# Reading a Binder Interface on a Bacterial Phosphoesterase

The most distinctive feature of this site is an arginine in a target loop, right after a histidine. It offers a positive charge beside a ring, so a binder can approach it with acids, with flat nonpolar groups, or with both. The target is a bacterial phosphoesterase, a member of a broad class of enzymes that cleave phosphate ester bonds. The binder is a minibinder of 86 residues.

Target sequence: MPSARRLAAARFLVVRASCTMQPTVRRRTAASDMRIGLIGDTHYPEAGPLWDEAYDTLRGVDLILHAGDLHVVEVLDWLEQRCGAPVLAVRGNGDDGGAGRPVCPDDARLKPVQLVDAGGLRIGMVHDATLPEQPHRTLDHIMHHHFGGRVDVLIHGDTHVPEVATMRGVLLVNPGSPVFPRNLSRQLGTVGFIDVRAGAAIAWIHDLATARSLQRPTSNF

Starting binder sequence: MLYDYRPRPSTPASRLDDLEKIRADQAEFLQFLLEREDPNADLEGLVDQHFRSLQLRFGGYLGPYIERERRRFRRIARVLKRELRQ

Computed backbone of the complex, before any changes:
């Protein structure tokens, strides 16, 4: 049996939620009370610098997940410095040579996929989730391909369109783009959040232009 | 609390990146079609489902291209269906 079968599914990585970046102050002991900030499709420098509103809105979260298409790895440094939280990211097509772009350098925070355990939940992230479902690619196929199994929360990007949805018990979250919404022009866009508490996740999208949530927080059950 | 997918328009600026994604997805789908063994399977219906999804993701500038490819894949599906019935 030749290894000609592509093993793209073997490319996922398991990463614990990053508590290693925490300050010396003891973390609150409230069970599973963790807030994750979501951002994606920042496209620096092509879409211009990230708005101050985005940094201000994400300040104070416990972890930032970047859904890909950074274009330069320094975006991760800026998020860490300005928001005060550790950052994990996935590679988007623009970070991996797509459309003739340079490949982003290796960085321990930047992987093909991310898998985070938080509050008893598995949280998977991949830049292009290839939704909506197709005959050859159901949600279960997508999750097994990227993460080796089901996740409770699937974070993705690529479309620049924010999304919070539930499909067959999986919470689907796309934070959109904070700078280039709908892939149209530079404007105040969106970021996302997930609160993880006692085995449940609640997600919402924050509109930077109005400073309001785009829809009610959604749990995975 | 759920909302429908909203299409992301393909544009002249995104053309090359979108085409790469479309072509990769078509190659995967073609392999899926070739692997069907049931002579009663609705292969043309599967083609229509696949390309409806591509229009949802990449419609706009590339919409006419995706439609031309849908018609081509329907022809492929008809050939494959005949082969299965032999």
């Amino acid at each position: 049996m030749p290894s000609a079968r592509r093993l793209a599914a073997a490319r996922f990585l398991v990463v614990r939620a990053s508590c290693t970046m925490q300050p010396t102050v003891r973390r609150r002991t409230a069970a599973s009370d963790m807030r994750i900030g979501l951002i994606g499709d920042t496209h620096y420098p092509e879409a211009g610098p990230l708005w101050d509103e985005a940094y201000d809105t994400l300040r104070g979260v416990d972890l930032i997940l970047h859904a890909g298409d950074l274009h330069v790895v320094e975006v991760l440094d800026w998020l860490e410095q300005r928001c005060g939280a550790p950052v994990l990211a996935v590679r988007g097509n623009g970070d991996d040579g797509g459309a003739g772009r340079p490949v982003c350098p290796d960085d321990a925070r930047l992987k093909p996929v991310q898998l985070v355990d938080a509050g008893g939940l598995r949280i998977g992230m991949v830049h292009d989730a290839t939704l909506p479902e197709q005959p050859h690619r159901t949600l279960d196929h997508i999750m097994h391909h990227h993460f080796g199994g089901r996740v409770d929360v699937l974070i993705h990007g690529d479309t620049h369109v924010p999304e919070v949805a539930t499909m067959r018990g999986v919470l689907l979250v796309n934070p959109g783009s904070p700078v280039f919404p709908r892939n149209l022009s530079r404007q105040l866009g969106t970021v996302g959040f997930i609160d993880v508490r006692a085995g449940a996740a609640i997600a919402w999208i924050h509109d930077l232009a109005t400073a309001r949530s785009l829809q009610r927080p959604t749990s995975n059950f | 609390m759920l909302y429908d997918y909203r299409p992301r328009p393909s544009t002249p600026a995104s053309r090359l990146d979108d085409l790469e994604k479309i072509r990769a997805d078509q190659a995967e789908f073609l392999q899926f079609l070739l692997e069907r063994e049931d002579p009663n399977a609705d292969l043309e219906g599967l083609v229509d489902q696949h390309f409806r999804s591509l229009q949802l993701r990449f419609g706009g500038y590339l919409g006419p291209y995706i439609e031309r490819e849908r018609r081509r894949f329907r022809r492929i599906a008809r050939v494959l269906k005949r082969e299965l019935r032999q």

The arginine is the target's R137, and its neighbor is H136. In the starting design, binder residues D25 and E28, both on helix 1, form salt bridges with R137. F29 and F32, on the same helix, pack against H136. Helix 2 covers the target's P132, Q134 and P135, while the binder's N-terminal loop runs past T159 and N183.

Structures and outcomes alike are computed: each verdict comes from judging a predicted interface, not from a measurement. Whether any of these designs really binds is unknown. The starting design is the first baseline. Each variant is compared with the current baseline and replaces it only if it is predicted to be better.

## 1. E28Y

The mutation E28Y swaps an acid for an aromatic residue on helix 1, and the result is a large predicted loss. In the baseline, E28 forms a salt bridge with the target's R137. With tyrosine, the model no longer settles on a trustworthy placement. A likely reason is that tyrosine carries no negative charge to offer the arginine. The baseline stays.

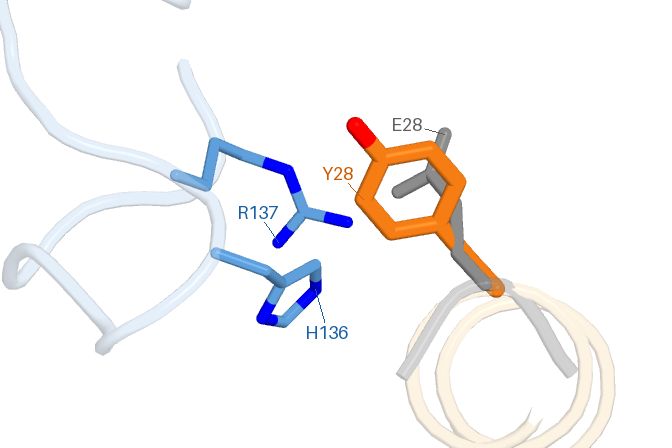
Close-up of E28Y, with the old side chain in gray, the new one in orange and the target's H136 and R137 in blue, the variant laid onto the earlier design's pose. Each close-up shows one of several predicted models, with close polar atoms joined by dashes; a bond that most other predictions lack is treated as absent in the text.

## 2. R57S

R57S shortens a helix 2 residue and removes its charge. It brings a large predicted loss. R57 forms a salt bridge with the target's D128 and packs on T130, although it also lies near the like-charged R137. The variant has no reliable pose. Serine is small and neutral, so it probably cannot replace what arginine does beside D128. The starting design remains the baseline.

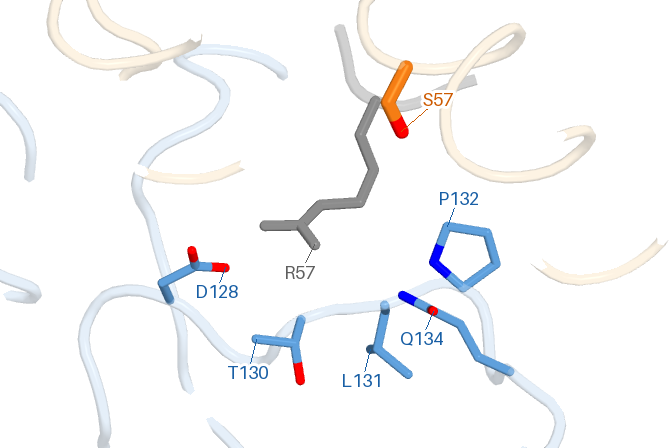
Close-up of R57S near the target's D128, T130, L131, P132 and Q134, the variant laid onto the earlier design's pose.

## 3. K21L

K21L replaces a charged residue in helix 1 with a greasy one, again for a large predicted loss. K21 packs on the target's N93 and forms a salt bridge with D158. The leucine variant gives no dependable placement. Leucine cannot pair with an acid, which plausibly leaves D158 without its partner. Nothing is carried forward.

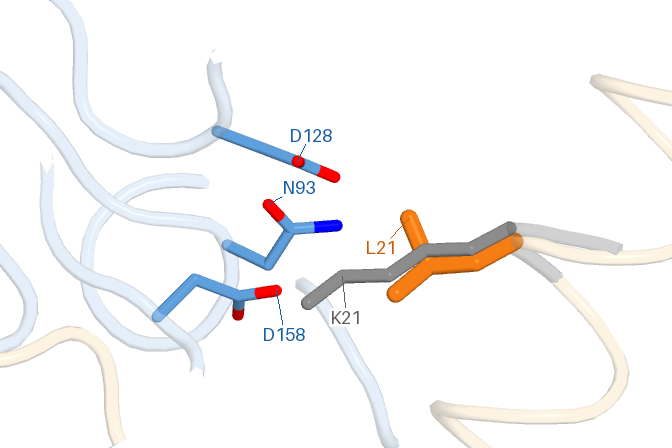
Close-up of K21L near the target's N93, D128 and D158, the variant laid onto the earlier design's pose.

## 4. L56Y

L56Y puts a larger, aromatic side chain on helix 2, and the prediction shows no real change. Leucine packs on the target's P132, and so does tyrosine. Elsewhere, the binder's R57 gives up its packing on T130. Both side chains can offer nonpolar surface to a proline, which may be why the swap is neutral. The baseline is kept.

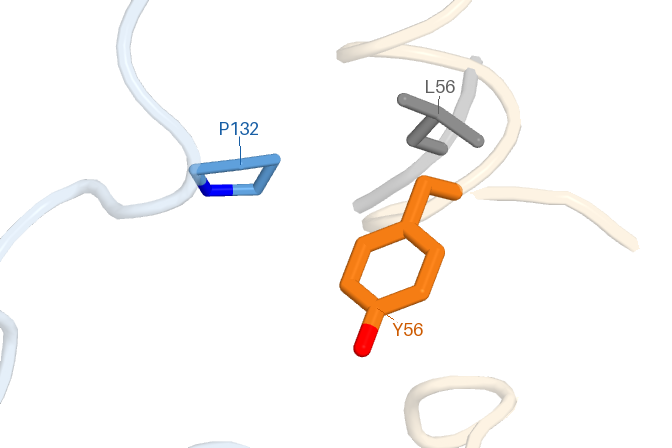
Close-up of L56Y near the target's P132.

## 5. P9L/L56K

This variant pairs P9L in the N-terminal loop with L56K on helix 2, and it suffers a large predicted loss. P9 has only slight contact with the target's R182 and L184, while L56 packs on P132. Neither new side chain has a placement to trust. Lysine's charge may suit the proline surface poorly, but the two mutations came together, so the blame cannot be assigned. The baseline is unchanged.

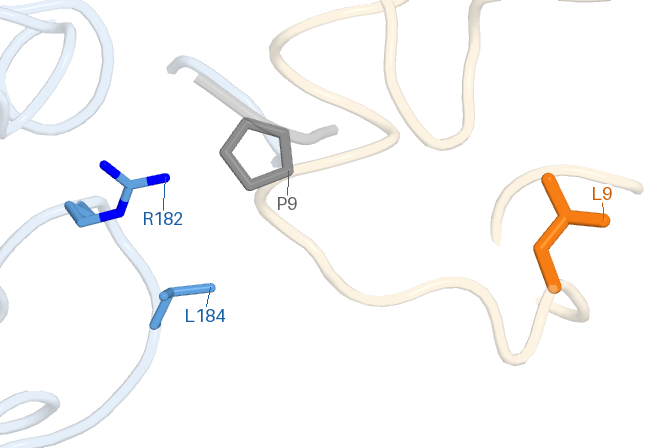
Close-up of P9L near the target's R182 and L184, the variant laid onto the earlier design's pose.

## 6. D17S/F32Y

Both mutations, D17S and F32Y, fall on helix 1, and together they give a large predicted loss. D17 sits near the target's D158, a like charge, so losing that acid might have been expected to help. F32 packs on P135 and H136. The variant's pose is unreliable, and the contacts do not show which mutation does the damage. The starting design is still the baseline.

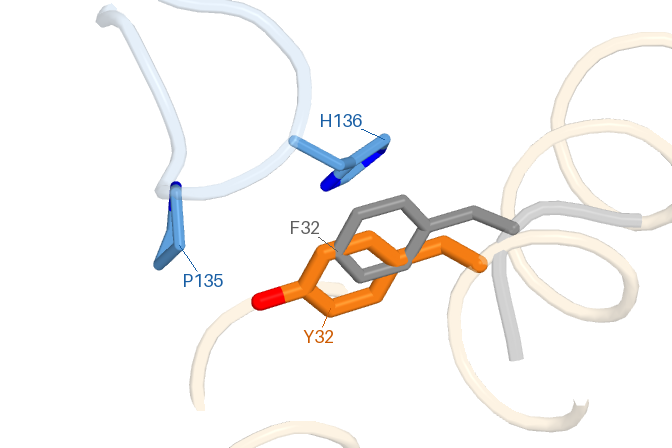
Close-up of F32Y near the target's P135 and H136.

## 7. D25N

D25N exchanges an acid on helix 1 for its neutral amide, and it earns a predicted gain. The salt bridge from D25 to the target's R137 disappears. N25 keeps the hydrogen bond to Q134 and adds one to H136. In the loop, the binder's Y3 gains a hydrogen bond to E163 and packing on M167 and L172, while R57 loses its packing on T130. Perhaps a neutral polar group suits Q134 and H136 well enough to outweigh the lost charge pair, though the changes around Y3 may contribute too. D25N becomes the new baseline.

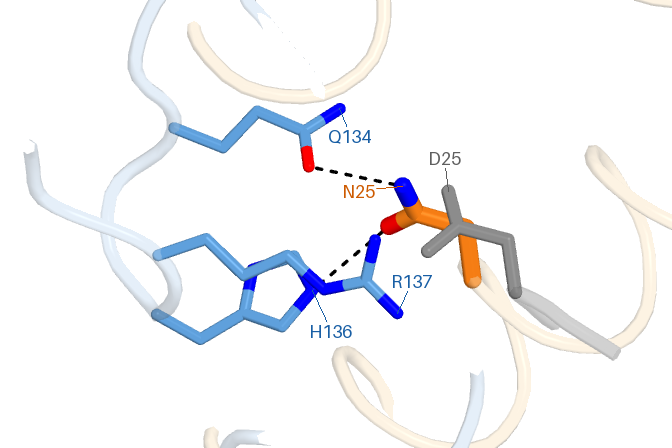
Close-up of D25N near the target's Q134, H136 and R137.

## 8. L2Y

L2Y enlarges a residue near the start of the binder's loop, with no meaningful predicted change. L2 has only a slight contact with the target's F221, and Y2 makes equally light ones with T166 and Q215. The binder's R8 gains packing on R182 and N183, yet the verdict does not move. A position with so little contact probably has little influence. The D25N design stays as the baseline.

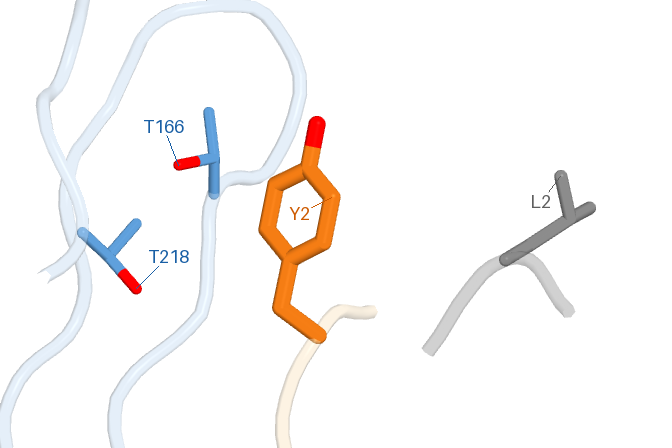
Close-up of L2Y near the target's T166 and T218, the old binder laid onto the new pose.

## 9. E28R

E28R reverses the charge at a helix 1 position already seen, and a large predicted loss follows. In the baseline, E28 still holds its salt bridge with the target's R137. The arginine variant has no convincing pose. Placing one positive charge opposite another is likely unfavorable, and like the earlier tyrosine, arginine lacks the acid's negative charge. The baseline holds.

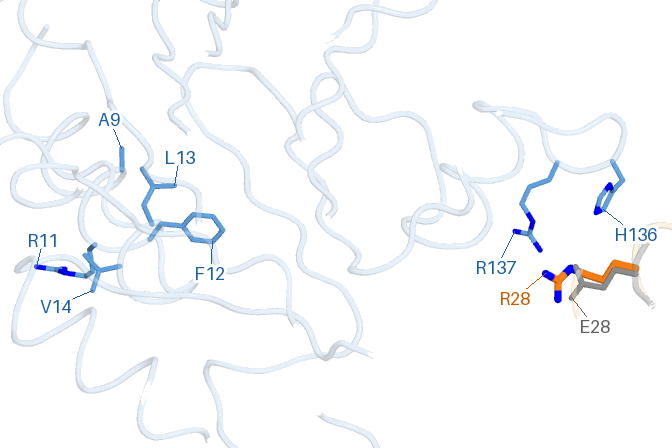
Close-up of E28R, with target residues including H136 and R137 drawn.

## 10. H50M/L56W

H50M and L56W both alter helix 2, and the pair delivers a predicted gain. H50 had only light contact with the target's Q134, P135 and H136, whereas M50 packs on Q134 and H136. W56 packs on P132, as leucine did. The pose shifts: R8 gains packing on N183, while Y3 loses its contacts with E163, M167 and L172. More nonpolar surface may help here, but the mutations were not tested apart. Both are carried into the new baseline, alongside D25N.

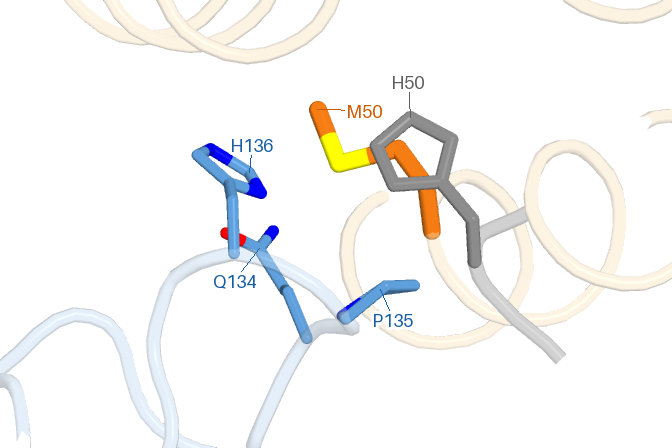
Close-up of H50M near the target's Q134, P135 and H136.

## 11. R8K

R8K keeps the positive charge in the N-terminal loop but changes its shape, and the variant shows a predicted gain. R8 packs on the target's T159, R182 and N183, while K8 only grazes N183 and L184. As the pose shifts, the binder's R6 packs on T159 and P7 packs on R182 and L184. One possibility is that lysine leaves room for these neighbors, since position 8 itself loses contact. R8K joins the baseline.

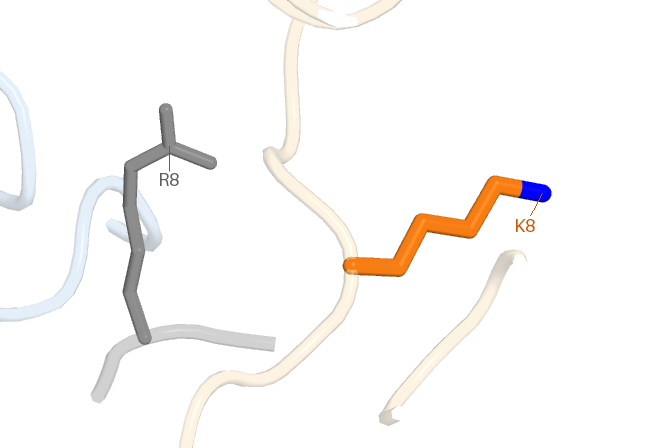
Close-up of R8K, the old binder laid onto the new pose, with no target residue close enough to be drawn.

## 12. R75E

R75E reverses a charge on helix 3, and the predicted outcome is level with the baseline. Neither side chain has a steady target contact. The pose shifts even so: Y5 packs on V161, A13 packs on A99, and K21 forms a salt bridge with D128, while R6 loses T159 and P7 loses R182 and L184. These exchanges may roughly cancel out. The baseline is retained.

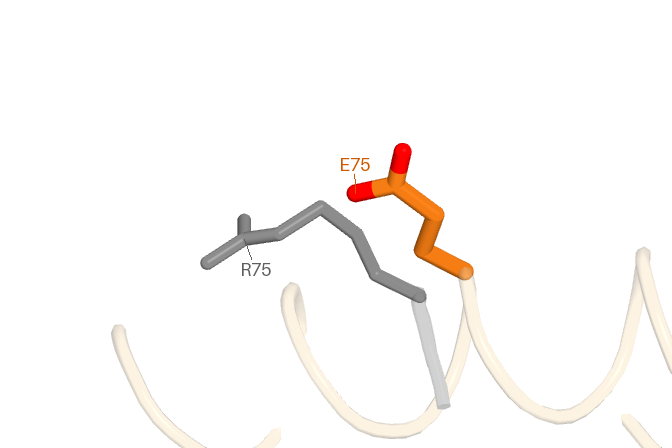
Close-up of R75E, with no target residue close enough to be drawn.

## 13. R57N

R57N returns to helix 2 with a neutral polar residue, and no clear predicted change results. R57 now forms salt bridges with the target's D128 and D158. N57 instead makes a hydrogen bond to the backbone of L131. The pose shifts, with R6 gaining contacts at D158 and P7 at V161, while P7 loses L184 and S10 loses its hydrogen bonds to N183 and L184. Asparagine's polar group may partly make up for the missing charge, something serine did not manage in an earlier baseline. Arginine stays.

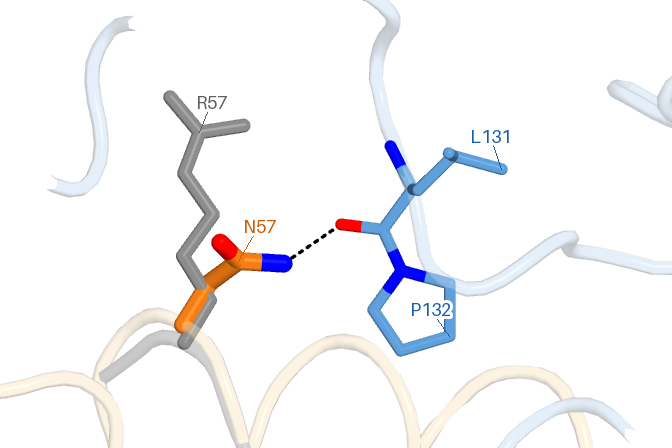
Close-up of R57N near the target's L131 and P132, the old binder laid onto the new pose.

## 14. R6K

R6K is a like-charged swap in the N-terminal loop, and it produces a plain predicted loss. R6 packs on the target's T159, while K6 makes only slight contact with V161 and R182. Nearby, P7 loses its packing on R182 and L184, and S10 loses its backbone hydrogen bond with N183. R57 gains packing on P132. Since the charge is unchanged, the different size and shape of lysine are the likelier cause. The baseline keeps R6.

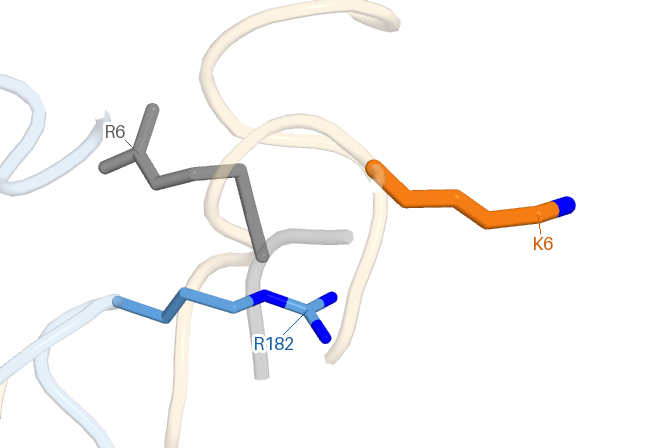
Close-up of R6K near the target's R182, the old binder laid onto the new pose.

## 15. N25S

N25S trims the helix 1 residue introduced earlier, with essentially no predicted change. N25 has a hydrogen bond to the target's Q134 and packs on R137. S25 keeps the first contact and drops the second, and the binder's S53 loses its packing on Q134. Keeping a small polar group beside Q134 may be enough here. N25 remains in the baseline.

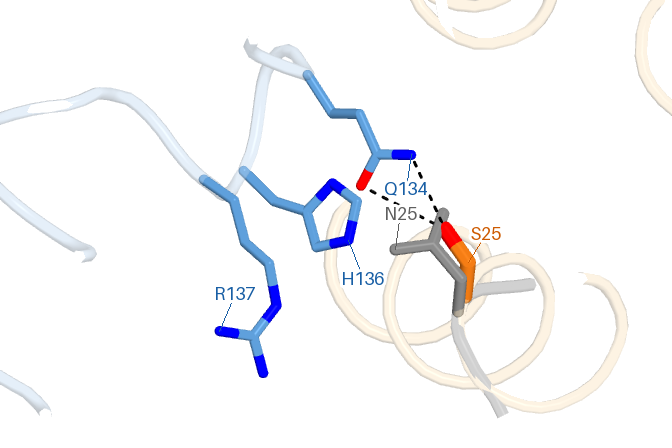
Close-up of N25S near the target's Q134, H136 and R137.

## 16. R6Q/F32H

R6Q in the loop and F32H on helix 1 arrive together, and the variant takes a large predicted loss. Q6 trades packing on the target's T159 for a hydrogen bond to R182. H32 still packs on H136 but no longer on P135. The pose shifts: K8 gains N183 and P9 gains L184, while P7 loses R182 and L184 and S10 loses its backbone bond with N183. Histidine is more polar than phenylalanine and may suit P135 less, but the two effects cannot be separated. The baseline stands.

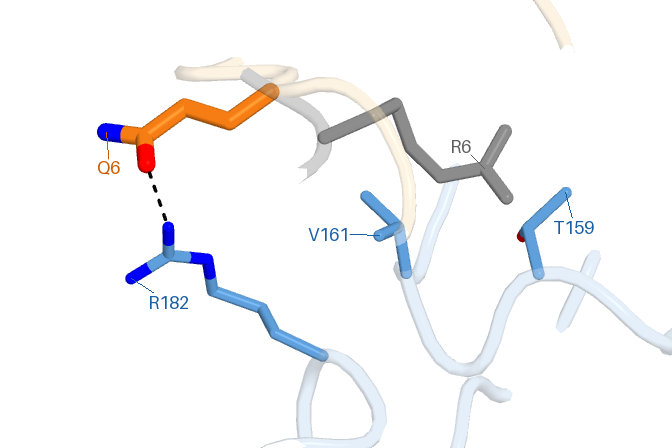
Close-up of R6Q near the target's T159, V161 and R182.

## The best design

The best design is therefore the R8K variant, which carries D25N, H50M, L56W and R8K. It is predicted to be far better than the starting design, with a confidently modelled interface.

Final binder sequence: MLYDYRPKPSTPASRLDDLEKIRANQAEFLQFLLEREDPNADLEGLVDQMFRSLQWRFGGYLGPYIERERRRFRRIARVLKRELRQ

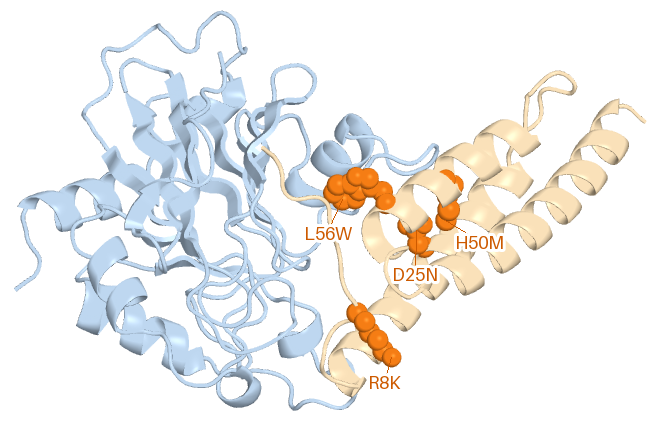
The whole final complex, with the target in pale blue, the binder in pale orange and the side chains that differ from the start shown as orange spheres.

## What this target wants from a binder

The predictions favor a helix 1 that matches the target's charges. Position 28 wants an acid facing R137, since both tyrosine and arginine fail there. Position 21 wants a positive charge near D158, and leucine is a poor substitute. Position 25 prefers a neutral polar residue: asparagine improves on aspartate, and serine does about as well as asparagine.

Phenylalanine at position 32 suits P135 and H136. Both variants that changed it lost badly, though each carried a second mutation. On helix 2, position 56 favors nonpolar or aromatic surface against P132, and methionine at 50 looks useful beside Q134 and H136, though its gain came jointly with W56. Lysine at 56 is doubtful, having been tried only alongside P9L. Position 57 should keep a polar side chain able to engage the target: arginine serves, asparagine holds level, and serine failed in the starting design.

In the loop, arginine is favored at position 6 and lysine at position 8, so a shared charge does not make the two residues interchangeable. Positions 2 and 75 offer little leverage in the single changes tried. Above all, avoid removing or reversing a charge that already has an opposite partner, unless, as at position 25, a polar replacement keeps good contacts.